The binder, a nanobody, covers one face of a helix and the neighbouring strand of its target, a DUF2325 domain-containing protein from Clostridia.

Target sequence: MSVVIIGGLDRMNSHYKNICKKHGCKSKVFTQPPANFQNQIGNPDLIVVFTKTVAHKMLDVATLKAQRTGTAIKYCHSSSSGALDEVLSEHLAC

Starting binder: EVQLQASGGGLVQAGGSLRLSCAASGRTPDFILMAWFRQAPGKEREFVTAILSNGSPISYTDSVKGRFTISRDNAKNTVYLEMNSLKPEDTAVYYCATISLGTTVRLDLAKDYAYWGQGTQVTVSS

This is the structural model for those sequences.
């Protein structure tokens, strides 16, 4: 399963990746908008957006991509390690 | 509790215009995204367009592209759908809807939206 994480705190980048790895997920983490962000998202199985700490451009691009490709998206209020862990546990337990 | 009130529908000749409004109320700010769906007689609800809380539209279904414009006024917690160059195939009940934070959604699937307005009828005569 592949997960794209969008937003959150720069210092948490490696923590988000480690949490995804703990759940057996491949991940890409974008805490800041890179060049060609639209293309770099790819076609993940899940997009997680941390709404409190996300740049407007990244929110827009991720949402548009999810709508156009039918990708599952989840908008999360908290960007903590615990919040991401819970999101992945809930999604994969299904 | 979240409540959505859609209004502004009516009967209009083909080529005419209407402006729909969706007023949102409630103490929970679950309005990261507001969407318009429509349901023509005998058909399932279909996604029309949506707008993010920052005022950015996310997409328009192909059949309305260039004719419909979504906007929002965050001070009034209201989303608008400007419908121009209306066609008889635009005849439907138009519903506004929003998602709940913390749920996984497919944005063009009506079943994934948590909160719905009662709808407003739009009828376009030829």
């Amino acid at each position: 399963m592949s997960v794209v994480i969008i937003g959150g705190l720069d210092r948490m980048n490696s923590h988000y990746k480690n949490i995804c790895k703990k759940h057996g997920c491949k991940s890409k983490v974008f805490t800041q908008p890179p060049a060609n962000f639209q293309n770099q998202i790819g076609n993940p199985d899940l997009i997680v957006v941390f709404t409190k700490t996300v740049a407007h451009k990244m929110l827009d691009v991720a949402t548009l991509k999810a709508q156009r490709t039918g990708t599952a998206i989840k908008y999360c209020h908290s960007s903590s390690s615990g919040a991401l862990d819970e999101v992945l546990s809930e999604h994969l337990a299904c | 509790e979240v409540q959505l009130q859609a209004s502004g529908g009516g009967l209009v000749q083909a080529g005419g215009s209407l402006r729909l409004s969706c007023a949102a109320s409630g103490r929970t700010p679950d309005f990261i995204l507001m969407a318009w769906f429509r349901q023509a007689p005998g058909k399932e609800r279909e996604f029309v367009t949506a707008i993010l809380s920052n005022g950015s539209p996310i997409s328009y279904t192909d059949s309305v592209k260039g004719r419909f414009t979504i906007s929002r006024d965050n001070a009034k917690n209201t989303v608008y759908l400007e419908m121009n160059s209306l066609k008889p195939e635009d005849t439907a009940v138009y519903y506004c809807a929003t998602i709940s934070l913390g749920t996984t959604v497919r944005l063009d699937l009506a079943k994934d939206y948590a909160y719905w307005g009662q709808g407003t009828q739009v009828t376009v005569s030829s």

Numbering is sequential along each chain and follows no antibody scheme. At the start, the binder's CDR2 loop lies against the target helix from H56 to Q67, CDR3 runs along the target strand from A72 to Y75, and CDR1 also reaches target Y75. Nothing here is measured: all structures and outcomes are computed predictions.

Q: Predict the consequence of N to R at binder position 54 for target engagement.

A: Stronger engagement is predicted. In CDR2, N54 rests against target H56 and hydrogen-bonds to target D60. R54 keeps the H56 packing, adds a hydrogen bond to that residue and forms a salt bridge with D60. Pairing opposite charges probably helps, and this variant becomes the running best.

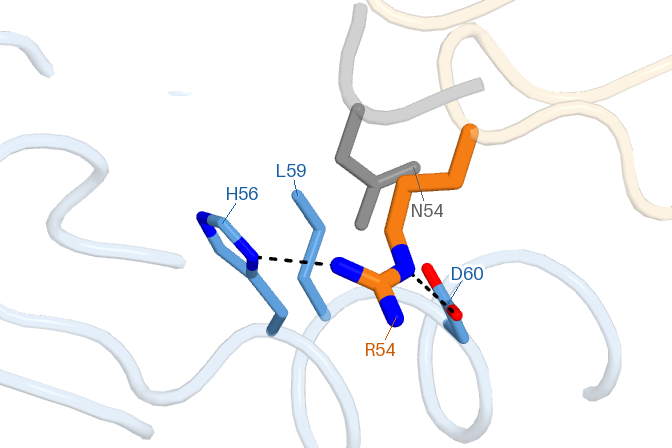
N to R at position 54, with the old side chain gray, the new one orange and target H56, L59 and D60 blue. Throughout, dashed lines are the polar contacts of just the one model drawn; only those that persist from model to model count as bonds in the text.

Q: After R to K at position 54, does binding to the target go down?

A: Yes, it is predicted to go down. K54 keeps the positive charge but holds no lasting contact with target H56 or D60. Charge alone seems insufficient: arginine's broad guanidinium group may be what lets one side chain engage both. R54 stays.

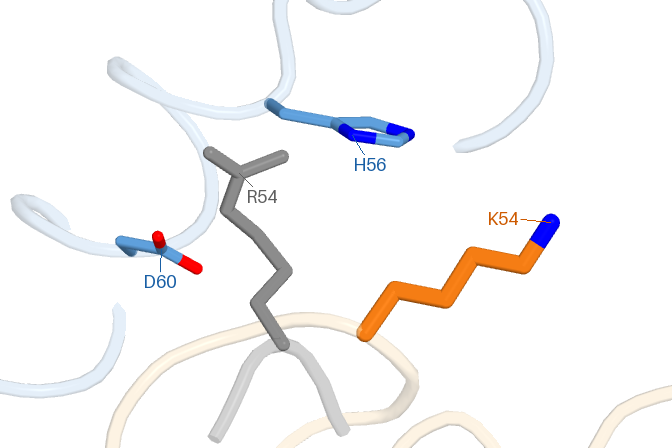
R to K at position 54, beside target H56 and D60.

Q: Does W in place of R at position 106 leave the target bound more firmly than the running best does?

A: No, far less firmly, by prediction. In CDR3, R106 hydrogen-bonds to the backbone of target G70 and lies against target A72. The variant cannot be placed reliably on the target, so its contacts are unknown. A bulky, rigid ring may be a poor substitute for arginine's flexible reach.

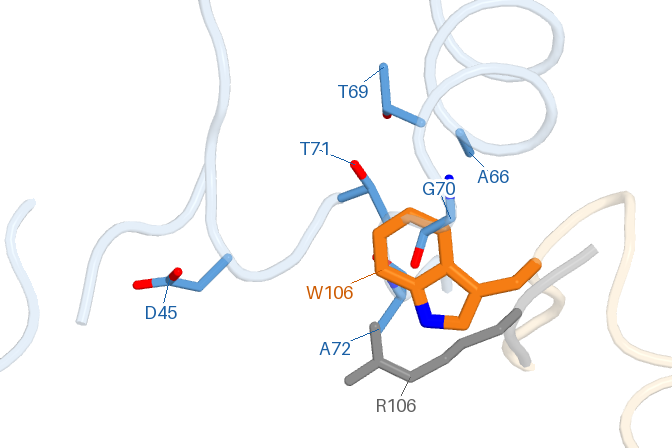
R to W at position 106, with the variant overlaid on the earlier design's pose near target G70, T71 and A72.

Q: Is R to N at position 106 worth making?

A: Probably not; binding is predicted to fall sharply. Again no reliable pose emerges. Asparagine can donate hydrogen bonds but may be too short to reach target G70. With both a large and a small replacement faring badly, arginine's combination of length and polar tip seems important.

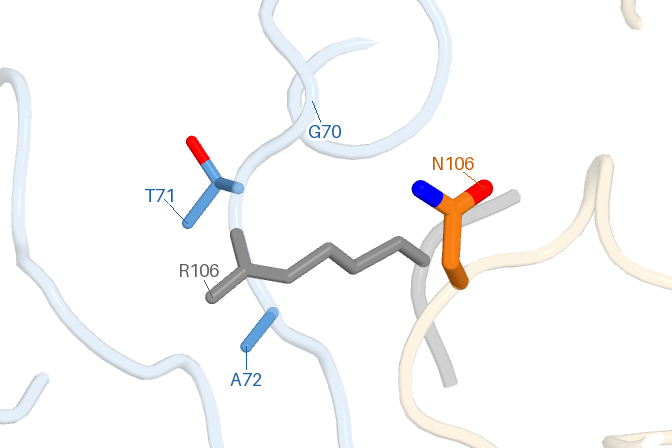
R to N at position 106, with target G70, T71 and A72.

Q: What does I to V at position 99 do to affinity for the target?

A: It lowers the predicted affinity. I99 in CDR3 sits against target Y75, which valine, one carbon smaller, only grazes. Binder I32 and L33 gain contacts with target T51 and Y75 respectively, but these apparently do not compensate.

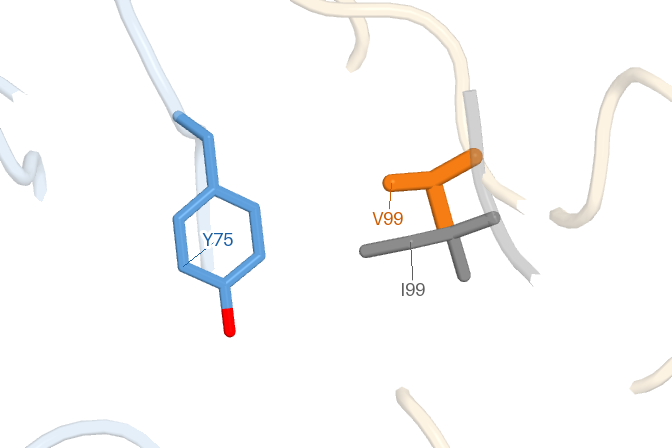
I to V at position 99, next to target Y75.

Q: Predict how I to L at position 58 affects target engagement.

A: Engagement is expected to strengthen. In the running best, I58 of CDR2 touches target L64 and Q67, and leucine reaches T63 as well. Binder S59 now bonds to target Q67 through its backbone instead of its side chain. Moving the branch point outward probably fits the helix better, and L58 is carried forward with R54.

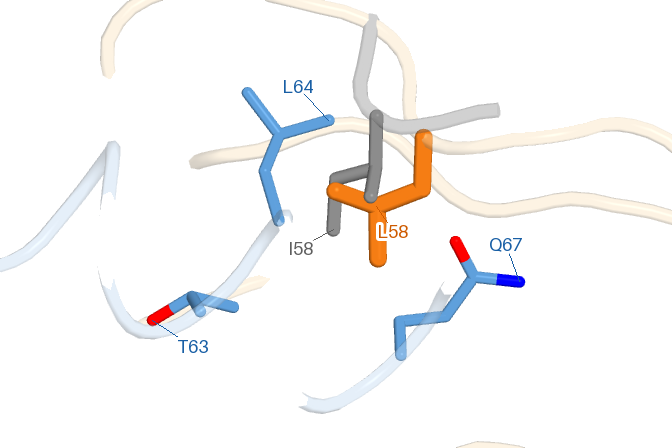
I to L at position 58, with target T63, L64 and Q67.

Q: Does binding drop after V to I at position 105?

A: Yes, a drop is predicted. Both residues make a backbone-to-backbone hydrogen bond from CDR3 to target I73. Isoleucine adds packing against I73, and binder L107 gains contacts with target T63 and A66. These added contacts do not explain the decline.

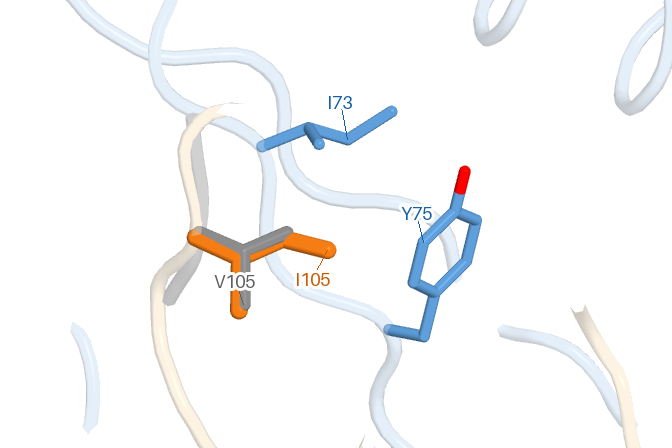
V to I at position 105, near target I73 and Y75.

Q: With L to F at position 33, is the target held more firmly than by the running best?

A: No, the modelled hold is less firm. L33 in CDR1 only brushes target T63, and the larger aromatic ring merely skims T63 and Y75. It gains no solid packing, though the contacts leave the loss itself unexplained.

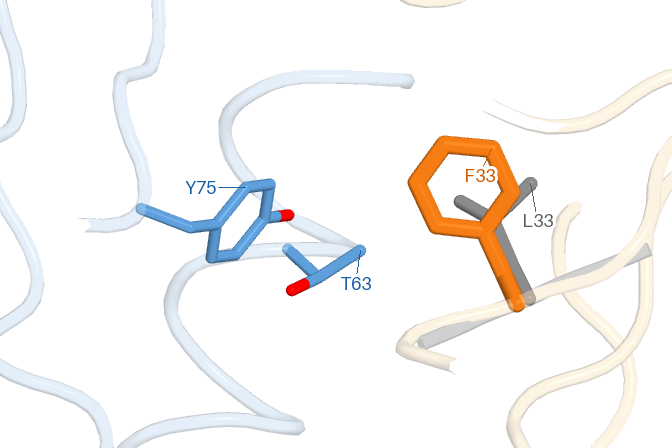
L to F at position 33, with target T63 and Y75.

Q: Consider I to L at position 32. Is it worth it?

A: Not for binding; little change is expected. I32 in CDR1 lies against target L59 and Y75, whereas leucine has no persistent contact. A new hydrogen bond from binder S59 to target R68 might offset this, or the lost packing may matter little. I32 stays.

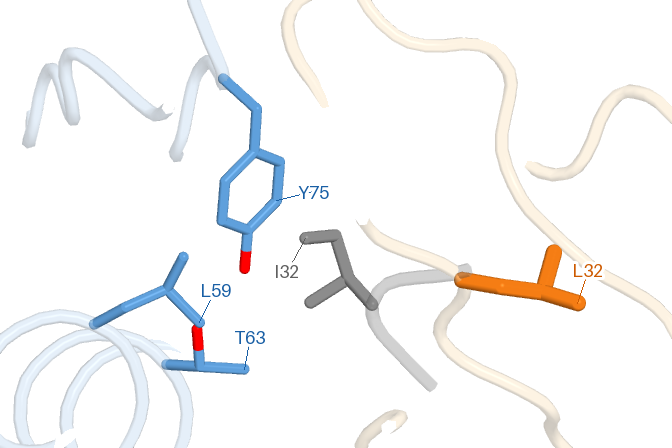
I to L at position 32, near target L59, T63 and Y75.

Q: Say what T to N at position 103 does to affinity.

A: It leaves the computed affinity about the same. Either small polar residue at this CDR3 position only grazes target I73, K74 and Y75, so there seems little to gain or lose. The running best keeps T103.

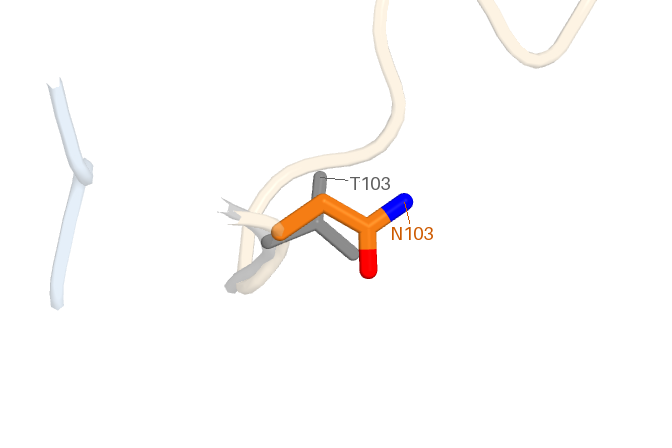
T to N at position 103, with no target residue near enough to be drawn.

Q: Predict the effect of R to L at position 54 on target engagement.

A: Much weaker engagement is predicted. Leucine touches target H56, K57 and D60, and both its backbone and binder S53 hydrogen-bond to D60. However, the salt bridge and the H56 hydrogen bond disappear. Binder F47 and S59 also lose contacts with target Q67, as does binder L58 with target T63. A hydrocarbon side chain seems ill suited to this polar patch.

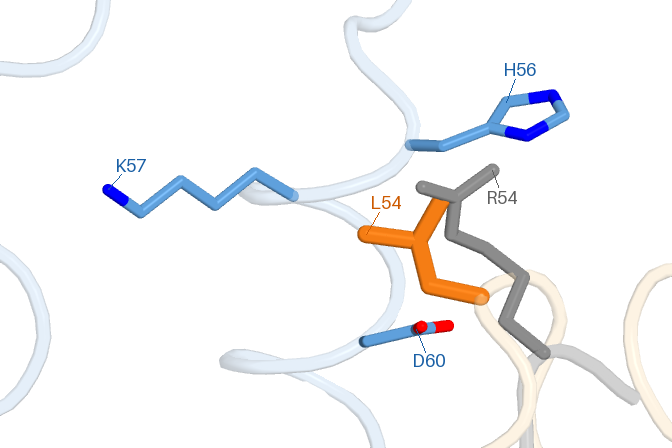
R to L at position 54, with target H56, K57 and D60.

Q: After the mutation G to A at position 102, does binding go down?

A: Yes, predicted binding falls steeply. The backbone of G102 in CDR3 hydrogen-bonds to target K74 and Y75, while the alanine variant has no dependable pose. The added methyl group may crowd this close approach, or the loop may need a backbone shape that glycine adopts more easily.

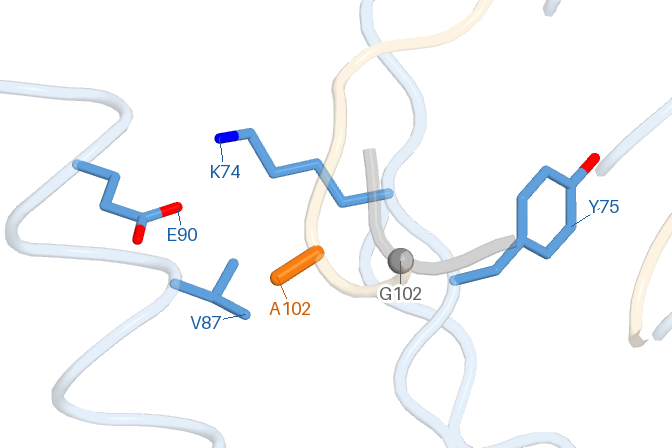
G to A at position 102, with target K74, Y75, V87 and E90.

Q: Would D to L at position 108 give a firmer hold on the target than the running best has?

A: No, the predicted hold is about as firm. D108 in CDR3 makes no sustained target contact. Leucine settles against target Q67, but nonpolar contact with this polar residue apparently adds little. The mutation is not kept.

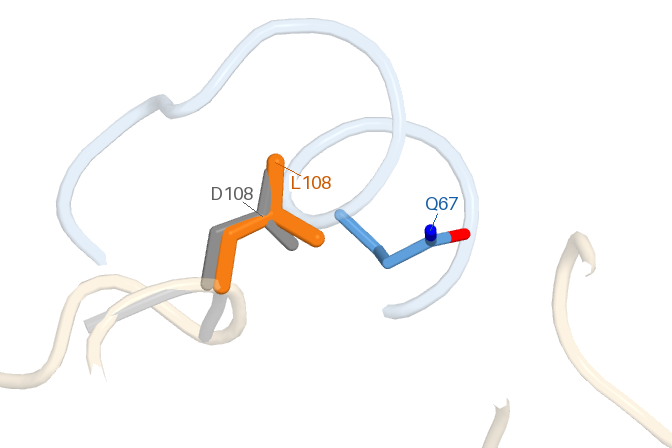
D to L at position 108, beside target Q67.

Q: How about L to I at position 52: is it worthwhile?

A: Probably not; weaker binding is predicted. L52 in CDR2 rests on target D60 and T63. Isoleucine keeps both and adds target L59, while binder I32 loses its contact with L59 and binder L107 gains one with T63. This reshuffling offers no clear cause for the loss.

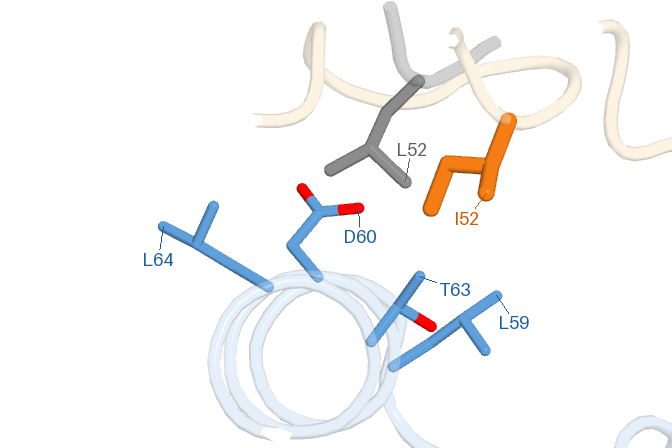
L to I at position 52, with target L59, D60, T63 and L64.

Q: What happens to affinity with D to N at position 108?

A: Predicted affinity rises. Where aspartate has no stable partner, asparagine hydrogen-bonds to both the backbone and the side chain of target Q67. Leucine also removes the negative charge without helping, so the gain probably comes from the amide's ability to donate hydrogen bonds. N108 joins R54 and L58 in the running best.

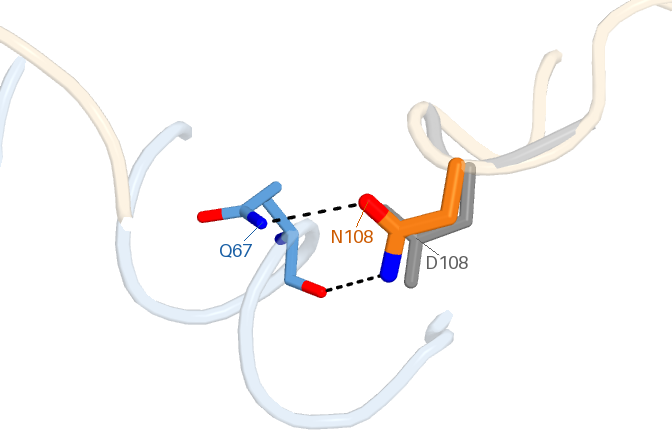
D to N at position 108, beside target Q67.

Q: Predict what L to R at position 58 means for target engagement.

A: Weaker engagement is expected. Leucine lies across target T63, L64 and Q67, whereas arginine hardly reaches L64. Nearby contacts shift too, and binder S59 loses its backbone bond to target Q67. This stretch of helix appears to prefer a compact nonpolar partner.

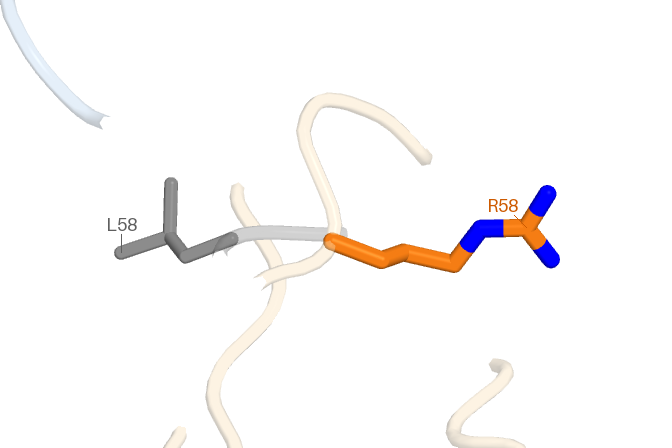
L to R at position 58, with the old binder overlaid on the new pose and no target residue close enough to draw.

Q: Does binding decrease after L to Y at position 52?

A: Yes, a decrease is predicted. Tyrosine hydrogen-bonds to target D60 and touches target L59, but gives up T63. Binder R54 loses its salbridge to D60, and binder F31 replaces I32 against target L59 and Y75. The new bonds may come at the expense of a more useful charge pair, and L52 stays.

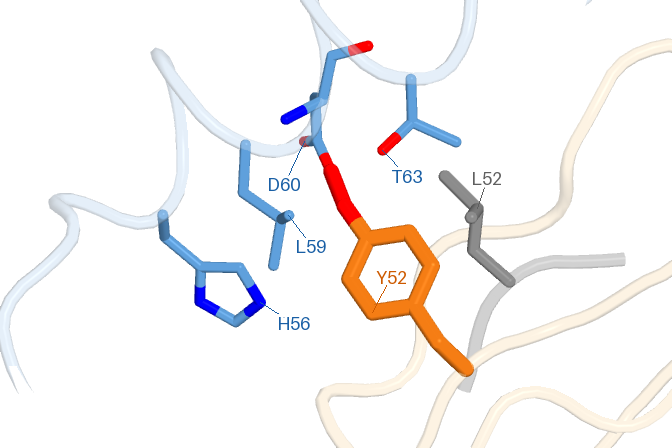
L to Y at position 52, with target H56, L59, D60 and T63.

The best design overall combines N to R at position 54, I to L at position 58 and D to N at position 108. It is predicted to bind far better than the starting binder, and its interface is modelled with confidence.

Final binder: EVQLQASGGGLVQAGGSLRLSCAASGRTPDFILMAWFRQAPGKEREFVTAILSRGSPLSYTDSVKGRFTISRDNAKNTVYLEMNSLKPEDTAVYYCATISLGTTVRLNLAKDYAYWGQGTQVTVSS

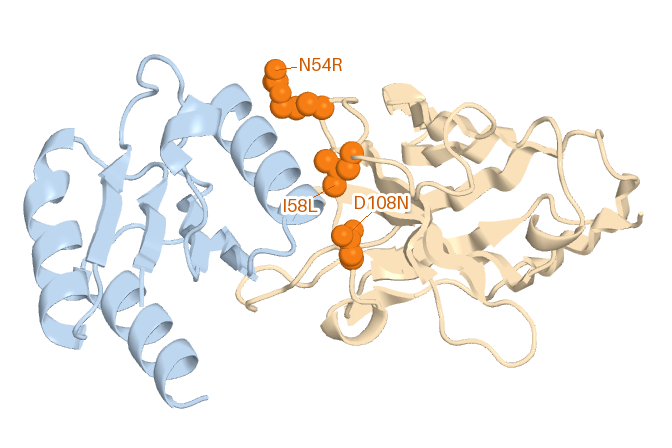
The whole final complex, with the target pale blue, the binder pale orange and the side chains that differ from the start as orange spheres.

Along the target helix, the predictions favor arginine at binder position 54 to engage target H56 and D60, leucines at 52 and 58 to cover the surface around target T63, and asparagine at 108 to hydrogen-bond with target Q67. Along the strand, they favor glycine at 102 and valine at 105, whose backbones bond to the target, isoleucine at 99 against target Y75, and arginine at 106 reaching target G70.

They weigh most heavily against replacing binder G102 or R106, or putting leucine at 54. Lysine at 54, arginine at 58, a smaller side chain at 99, larger ones at 33 or 105, and isoleucine or tyrosine at 52 are also disfavored. Extra contacts alone do not ensure better predicted binding: each side chain needs to suit its patch without disturbing its neighbours.